# A helical minibinder against a nuclear transport factor 2 family protein

The target was a nuclear transport factor 2 family protein from Eubacteriales.

Target sequence: MNPLTNYAEVFNKNDSKLFAELFADDCIFYDTAPTCAGMDPMFVRGKEGVDMIFNMYFHSMPMSAKPVSLNGNVLDYIICYPGIEIPCRGELLEEKDGKIARYHVCYRAE

Its site was a methionine-rich surface formed by a helix and neighbouring strands and loops, with polar residues at the margins. An 80-residue minibinder lay against it through two helices.

Starting binder sequence: NPYLPILVALLEFGRQLDEFVPEPISKEQLRAMRKELNEAWDEFVRAAYGENGNEVGANLEEAKEILREALERIREILAQ

Computed backbone of the complex, before any changes:
Amino acid sequence: MNPLTNYAEVFNKNDSKLFAELFADDCIFYDTAPTCAGMDPMFVRGKEGVDMIFNMYFHSMPMSAKPVSLNGNVLDYIICYPGIEIPCRGELLEEKDGKIARYHVCYRAE
Amino acid sequence: NPYLPILVALLEFGRQLDEFVPEPISKEQLRAMRKELNEAWDEFVRAAYGENGNEVGANLEEAKEILREALERIREILAQ
């Protein structure tokens, strides 16, 4: 099963430990979407890193993910904050034992 | 939008945190860092949103200072 199939559903539980279980122990999570706002990319290493970062995000603000489409290893979705919607594209670059081993998120202009 | 400056502060903190979490780190360093982060996040939420989420953005500068101080303590943990 493609590990992106339930990505948005699990994200929407706002439980960082559960969300991190989508990822391999030694995963790489790379997010270039912030560059569209002039910020540096975010680079997160390992399942424990994903848990820590998303524990901060889920604890600190209401957010959700609205899936748009999943085509092969590319998930198009929208990250929703109060009054802010960010179209994103997540690409599964590497899978290990049914988990996300390498994942790149970027801003989806279209 | 009172949520936007809060989002920016969190993204910047996350970016800076990633720069200072090298591999490998000891189990003791990881545990100490998680403790610091958990305490900082609780304080940040109270400052950024008020006690019951009714003062969004009212204490943004205090919230930013909480994150800055937490990052400095994490740097000390990682320097051991």
């Amino acid at each position: 099963m493609n590990p992106l199939t339930n990505y948005a559903e699990v994200f929407n539980k706002n439980d960082s430990k559960l969300f991190a279980e989508l990822f391999a122990d030694d995963c790489i999570f790379y997010d270039t979407a912030p560059t569209c706002a002039g910020m540096d990319p975010m680079f997160v290493r390992g399942k424990e890193g994903v848990d820590m970062i998303f524990n901060m995000y889920f604890h600190s603000m209401p957010m959700s993910a609205k899936p748009v489409s999943l085509n092969g290893n590319v998930l198009d979705y929208i990250i929703c904050y109060p009054g802010i919607e960010i179209p994103c594209r997540g690409e599964l670059l590497e899978e290990k034992d049914g988990k996300i081993a390498r994942y790149h998120v970027c801003y989806r202009a279209e | 939008n009172p949520y936007l400056p809060i989002l920016v502060a969190l993204l910047e903190f996350g970016r800076q945190l990633d720069e200072f979490v090298p591999e490998p780190i000891s189990k003791e360093q990881l545990r100490a860092m998680r403790k610091e982060l958990n305490e900082a996040w609780d304080e940040f939420v109270r400052a950024a949103y008020g006690e019951n989420g009714n003062e969004v953005g009212a204490n943004l500068e205090e919230a930013k200072e909480i994150l800055r101080e937490a990052l400095e303590r994490i740097r000390e943990i990682l320097a051991q």

All structures and binding effects described here were computed, and none was measured. Each candidate was made from the running best, initially the starting binder, and compared with it.

## Helix 2 and the target's helical face

The first candidate combined Val45→Leu and Tyr49→Arg. Binder Val45 had rested against target Ser60, while Tyr49 had hydrogen-bonded to that serine's backbone and touched target Met61. The pair was predicted to be damaging and was dropped. No reliable bound arrangement emerged, so the loss of tyrosine's hydrogen bond and packing was only a possible cause.

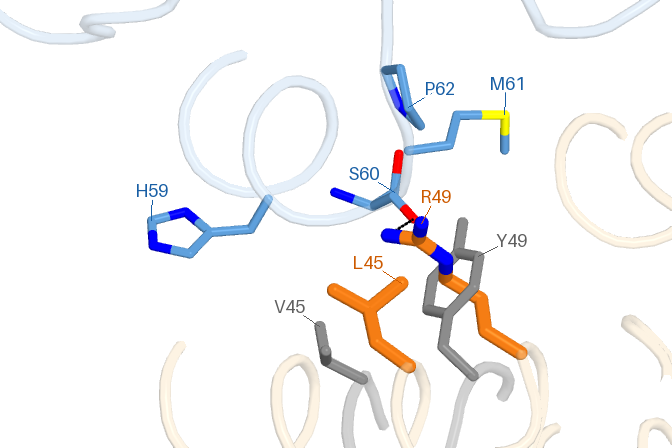
Binder Val45→Leu and Tyr49→Arg, with old side chains in gray, new ones in orange, and target His59, Ser60, Met61 and Pro62 in blue. Each close-up shows one of several predicted models, with close polar atoms joined by dashes; the text follows the consensus of the predictions, so the two can differ.

Next, Arg34→Lys changed the binder's salt-bridge partner for target Asp51, and Tyr49→Leu replaced the ring beside target Ser60 and Met61. This too was predicted to be damaging. The binder could not be placed with confidence. Lysine kept the charge, whereas leucine lacked a hydroxyl, but neither replacement could be blamed individually.

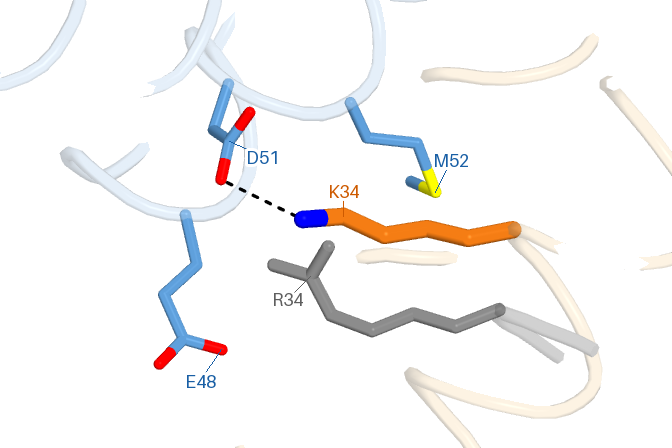
Binder Arg34→Lys near target Glu48, Asp51 and Met52.

## Helix 1 along the methionine-rich surface

Asp18→Met replaced a binder carboxylate that had lain against target Phe43. The replacement was predicted to be advantageous and entered the running best. Methionine reached target Val44, Met52 and Ile53, although binder Leu10 lost contact with target Tyr57. A flexible, nonpolar chain probably suited this greasy patch better than a charge, which is costly to remove from water.

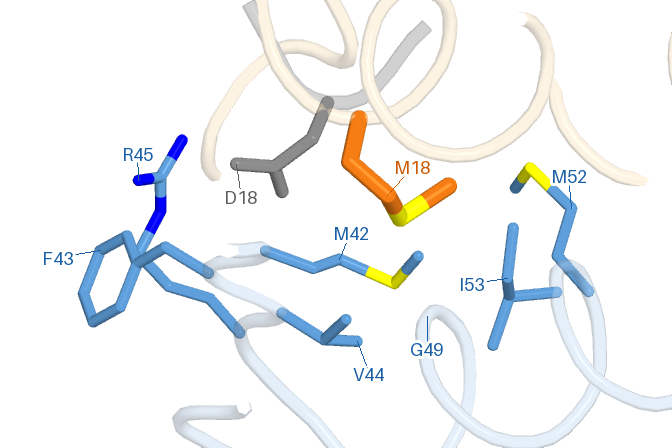
Binder Asp18→Met among target Phe43, Val44, Met52 and Ile53.

Leu11→Pro altered a binder residue nestled against target Met39 and Tyr57. The predicted effect was severely damaging, and no dependable complex was obtained. Proline lacks the backbone hydrogen needed for helical hydrogen bonding, so it may have distorted helix 1 as well as removing leucine's packing.

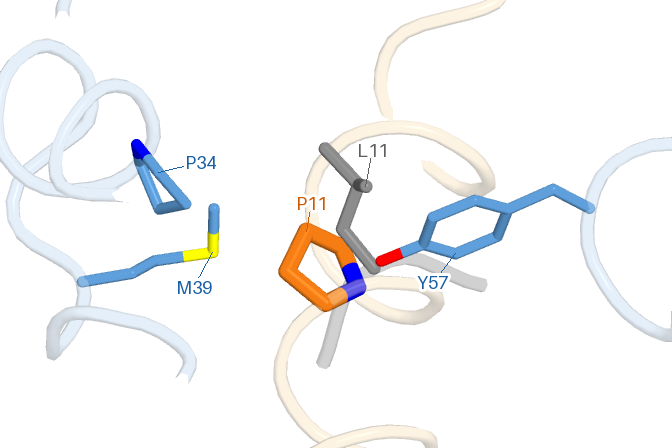
Binder Leu11→Pro beside target Pro34, Met39 and Tyr57.

With Leu17→Ile, a binder side chain touching target Met52 was exchanged for its isomer. This was predicted to be tolerated, with no real change, and leucine stayed. Isoleucine only grazed Met52, and binder Val21 lost its contact with the same target residue, suggesting some latitude in the packing here.

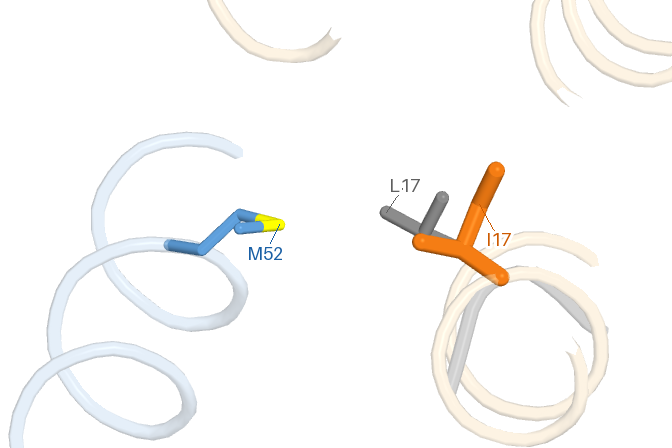
Binder Leu17→Ile next to target Met52.

Ile6→Trp enlarged a binder residue that had only brushed target Tyr81. The candidate was predicted to be damaging. Tryptophan found no stable partner, while binder Tyr3 parted from target Tyr81, and binder Leu7 and Leu10 from target Met61. The bulky ring probably disturbed the fit of its neighbours.

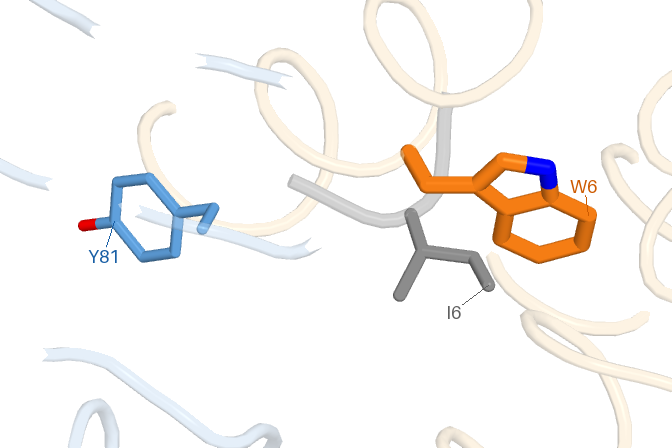
Binder Ile6→Trp near target Tyr81.

Tyr3→Met replaced the binder ring lying against target Tyr81 and Pro82. Its predicted effect was neutral, and it was not adopted. Methionine kept target Pro82 and reached Ile84 instead of Tyr81, apparently an even exchange of nonpolar surface.

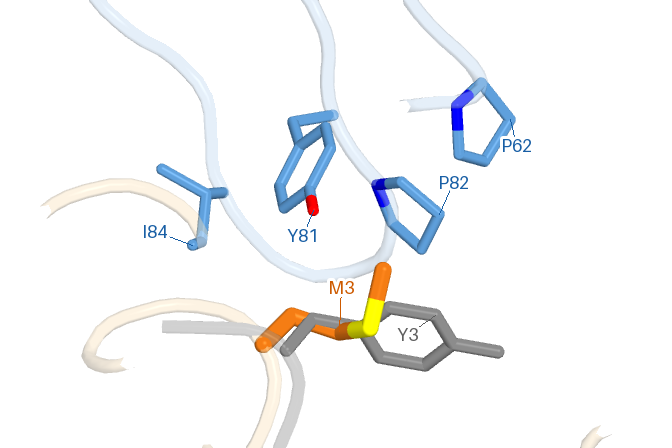
Binder Tyr3→Met with target Tyr81, Pro82 and Ile84.

Gly14→Ala added a methyl group where the binder had skimmed target Met42, Ile53 and Met56. It was predicted to be tolerated without benefit, so glycine remained. Alanine settled against target Met56, but the added surface was perhaps too small to matter.

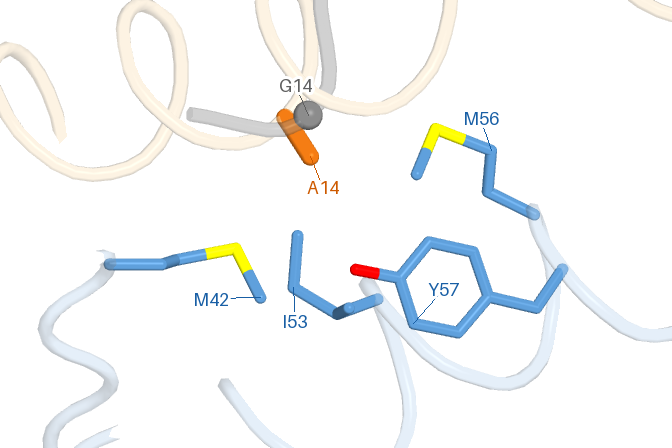
Binder Gly14→Ala facing target Met42, Ile53 and Met56.

Tyr3→Trp returned to the binder position beside target Tyr81 and Pro82. Predicted binding was essentially unchanged, and tyrosine was retained. Tryptophan met target Met61, Pro62 and Pro82. Elsewhere, binder Met18 and Val21 lost target Met52, and binder Tyr49 lost a hydrogen bond to target Tyr81, so gains and losses may have cancelled.

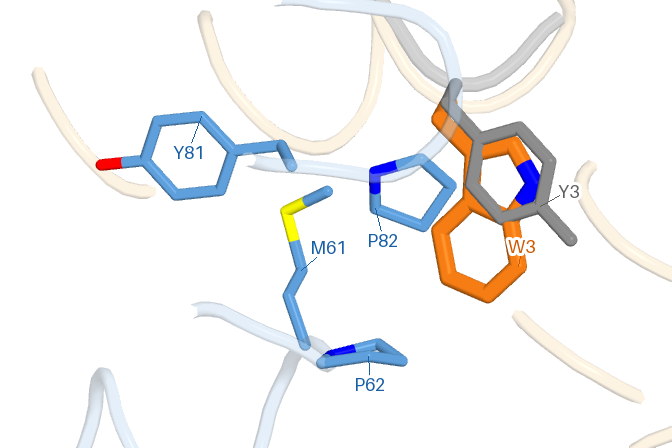
Binder Tyr3→Trp among target Met61, Pro62, Tyr81 and Pro82.

Val8→Met and Leu17→Pro came together, at binder positions that had lightly touched target Met39 and rested on target Met52, respectively. The combination was predicted to be damaging. Met8 engaged Met39 more fully, but Pro17 held no steady contact. Binder Asn38 and Asp42 gained contacts, while Leu7, Val21 and Trp41 lost some. Helix disruption by proline was a plausible cause, although it was not tested alone.

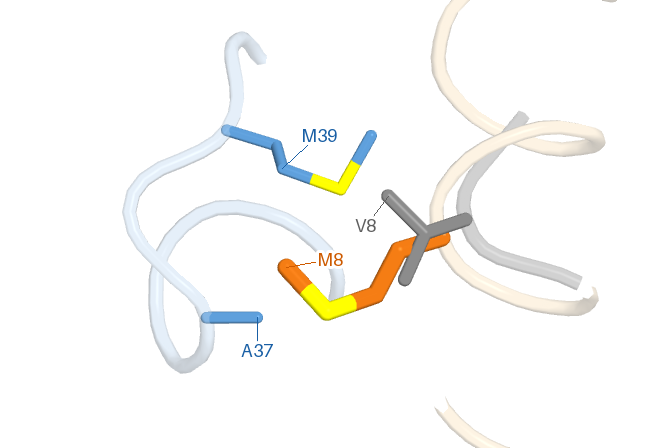
Binder Val8→Met near target Ala37 and Met39.

## The two ends of helix 1

Val21→Phe put an aromatic ring at a binder position that had touched target Met52. It was predicted to be strongly advantageous and was carried forward. Phenylalanine covered target Glu48 and Gly49 as well as Met52. Binder Met18 shifted from target Met52 to Gly49, and binder Val8 and Arg34 gained packing on target Met39 and Lys17, respectively. Glycine's lack of a side chain probably left a shallow hollow that the ring could fill.

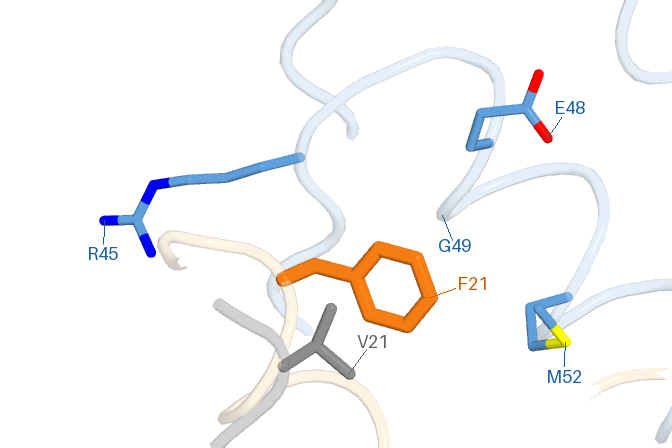
Binder Val21→Phe beside target Glu48, Gly49 and Met52.

Ile6→Leu, at the binder's glancing contact with target Tyr81, was paired with Phe21→Gln, at the ring over target Glu48, Gly49 and Met52. Together they were predicted to be highly damaging. Leu6 only brushed target Met61, and Gln21 scarcely reached target Arg45 and Gly49. Despite new packing elsewhere, binder Tyr3 lost its hold on target Tyr81, and binder Arg15 its salt bridge to target Asp40. Removing the ring was the likelier cause, given the preceding result, but Leu6 may have contributed.

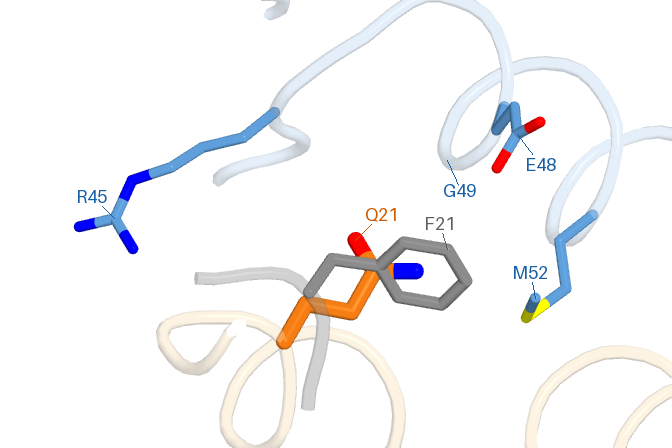
Binder Phe21→Gln with target Arg45, Glu48, Gly49 and Met52.

Tyr3→Ile changed a binder residue that now made a backbone hydrogen bond to target Tyr81, besides resting on Tyr81 and Pro82. The prediction was severely damaging. Isoleucine touched target Met61 and Ile84 instead, and the hydrogen bond vanished. Binder Arg15, Arg34 and Asn38 also lost interactions with target Asp40, Lys17 and Asn55, respectively. Since methionine and tryptophan had been tolerated, albeit in an earlier running best, isoleucine's short, β-branched shape seemed a likelier problem than the missing ring.

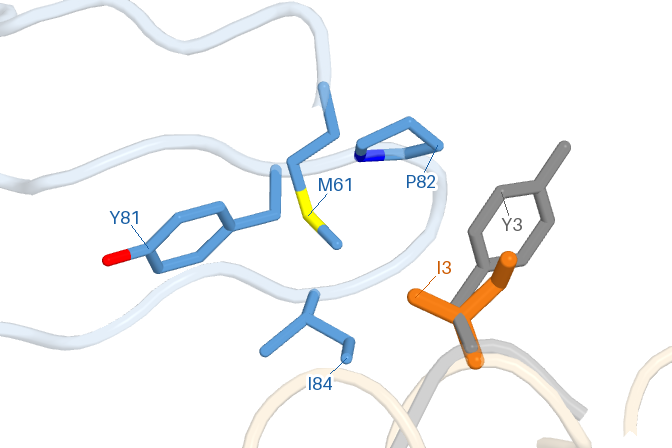
Binder Tyr3→Ile among target Met61, Tyr81, Pro82 and Ile84.

## The polar margins

Tyr49→Arg was then made alone, replacing the binder side chain hydrogen-bonded to target Tyr81 and the backbone of target Ser60. It was predicted to be damaging. Arginine made only faint contact with target His59 and Ser60, and packing shifted elsewhere, with binder Leu7 leaving target Met61. Tyrosine's rigid ring probably positioned its hydroxyl in a way that neither arginine nor the earlier leucine could imitate.

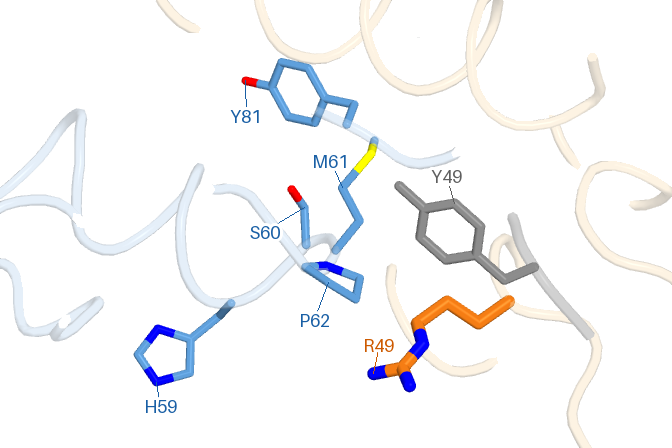
Binder Tyr49→Arg near target His59, Ser60 and Tyr81.

Arg34→His and Trp41→Leu were introduced together. Binder Arg34 had formed a salt bridge with target Asp51 and a hydrogen bond with Ser16, while lying against the target's like-charged Lys17. Binder Trp41 had hydrogen-bonded to target Asn55 and covered Met56 and His59. The pair was predicted to be advantageous, and both joined the running best. His34 rested on target Asp51 and Met52, Leu41 kept target Met56 and His59, and binder Asn38 and Asp42 gained packing and a hydrogen bond, respectively, with His59. Relief of charge repulsion or a closer fit around the smaller leucine could have outweighed the lost polar bonds.

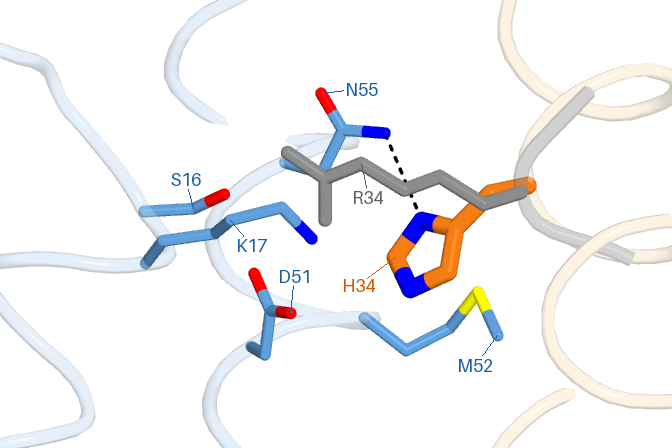
Binder Arg34→His with target Ser16, Lys17, Asp51 and Met52.

Leu11→His and Pro22→Glu changed the binder leucine against target Met39 and Tyr57 and the proline against target Arg45. This candidate was predicted to be advantageous, and both replacements were kept. His11 contacted target Pro34, Met39 and Met42 and hydrogen-bonded to the backbone of target Asp40. Glu22 only grazed target Arg45, and binder Glu12 came near the like charge of target Asp40. Histidine's blend of packing and hydrogen bonding may have suited this loop, but its contribution was not isolated.

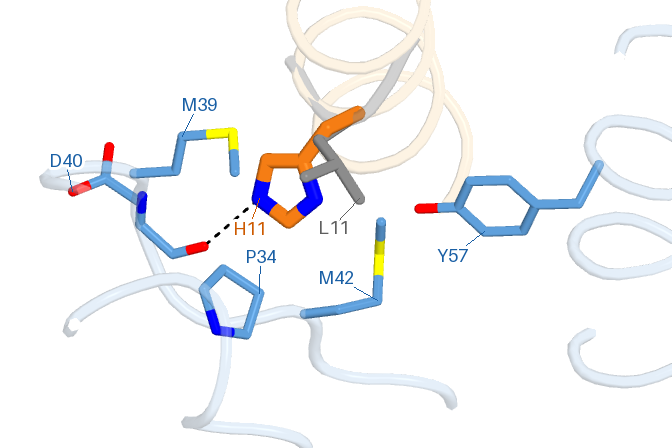
Binder Leu11→His beside target Pro34, Met39, Asp40 and Met42.

## The whole interface

That candidate was the overall best, with a large predicted advantage over the start and a confidently modelled interface. It carried Leu11→His, Asp18→Met, Val21→Phe, Pro22→Glu, Arg34→His and Trp41→Leu.

Final binder sequence: NPYLPILVALHEFGRQLMEFFEEPISKEQLRAMHKELNEALDEFVRAAYGENGNEVGANLEEAKEILREALERIREILAQ

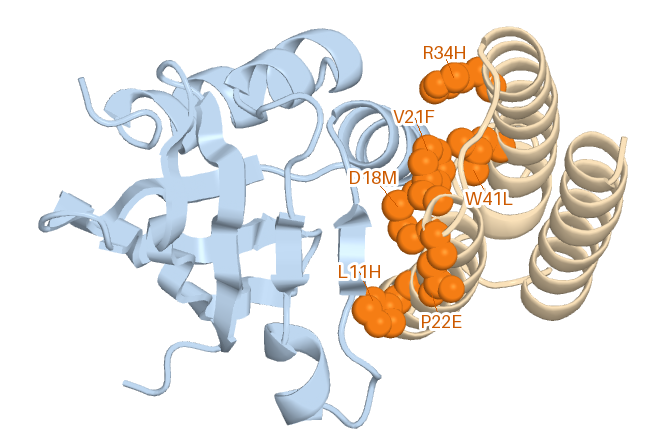
The final complex, with the target in pale blue, the binder in pale orange and side chains that differ from the start as orange spheres.

The predictions favored nonpolar coverage around target Gly49, Met52 and Ile53, most clearly through a flexible methionine at binder position 18 and an aromatic ring at 21. Around target Ser60, Met61 and Pro82, they favored keeping binder Tyr49 for its hydrogen bond and a long or aromatic side chain at position 3, with Leu7 and Leu10 packing nearby. At the target's Asp40 loop, the best design used binder His11 and the Arg15 salt bridge. Binder His11 with Glu22, and His34 with Leu41, were supported only as pairs.

In the binder, the predictions argued against proline within helix 1, tryptophan at 6, isoleucine at 3, aspartate at 18 and arginine at 49, and probably against giving up the ring at 21 for a polar side chain.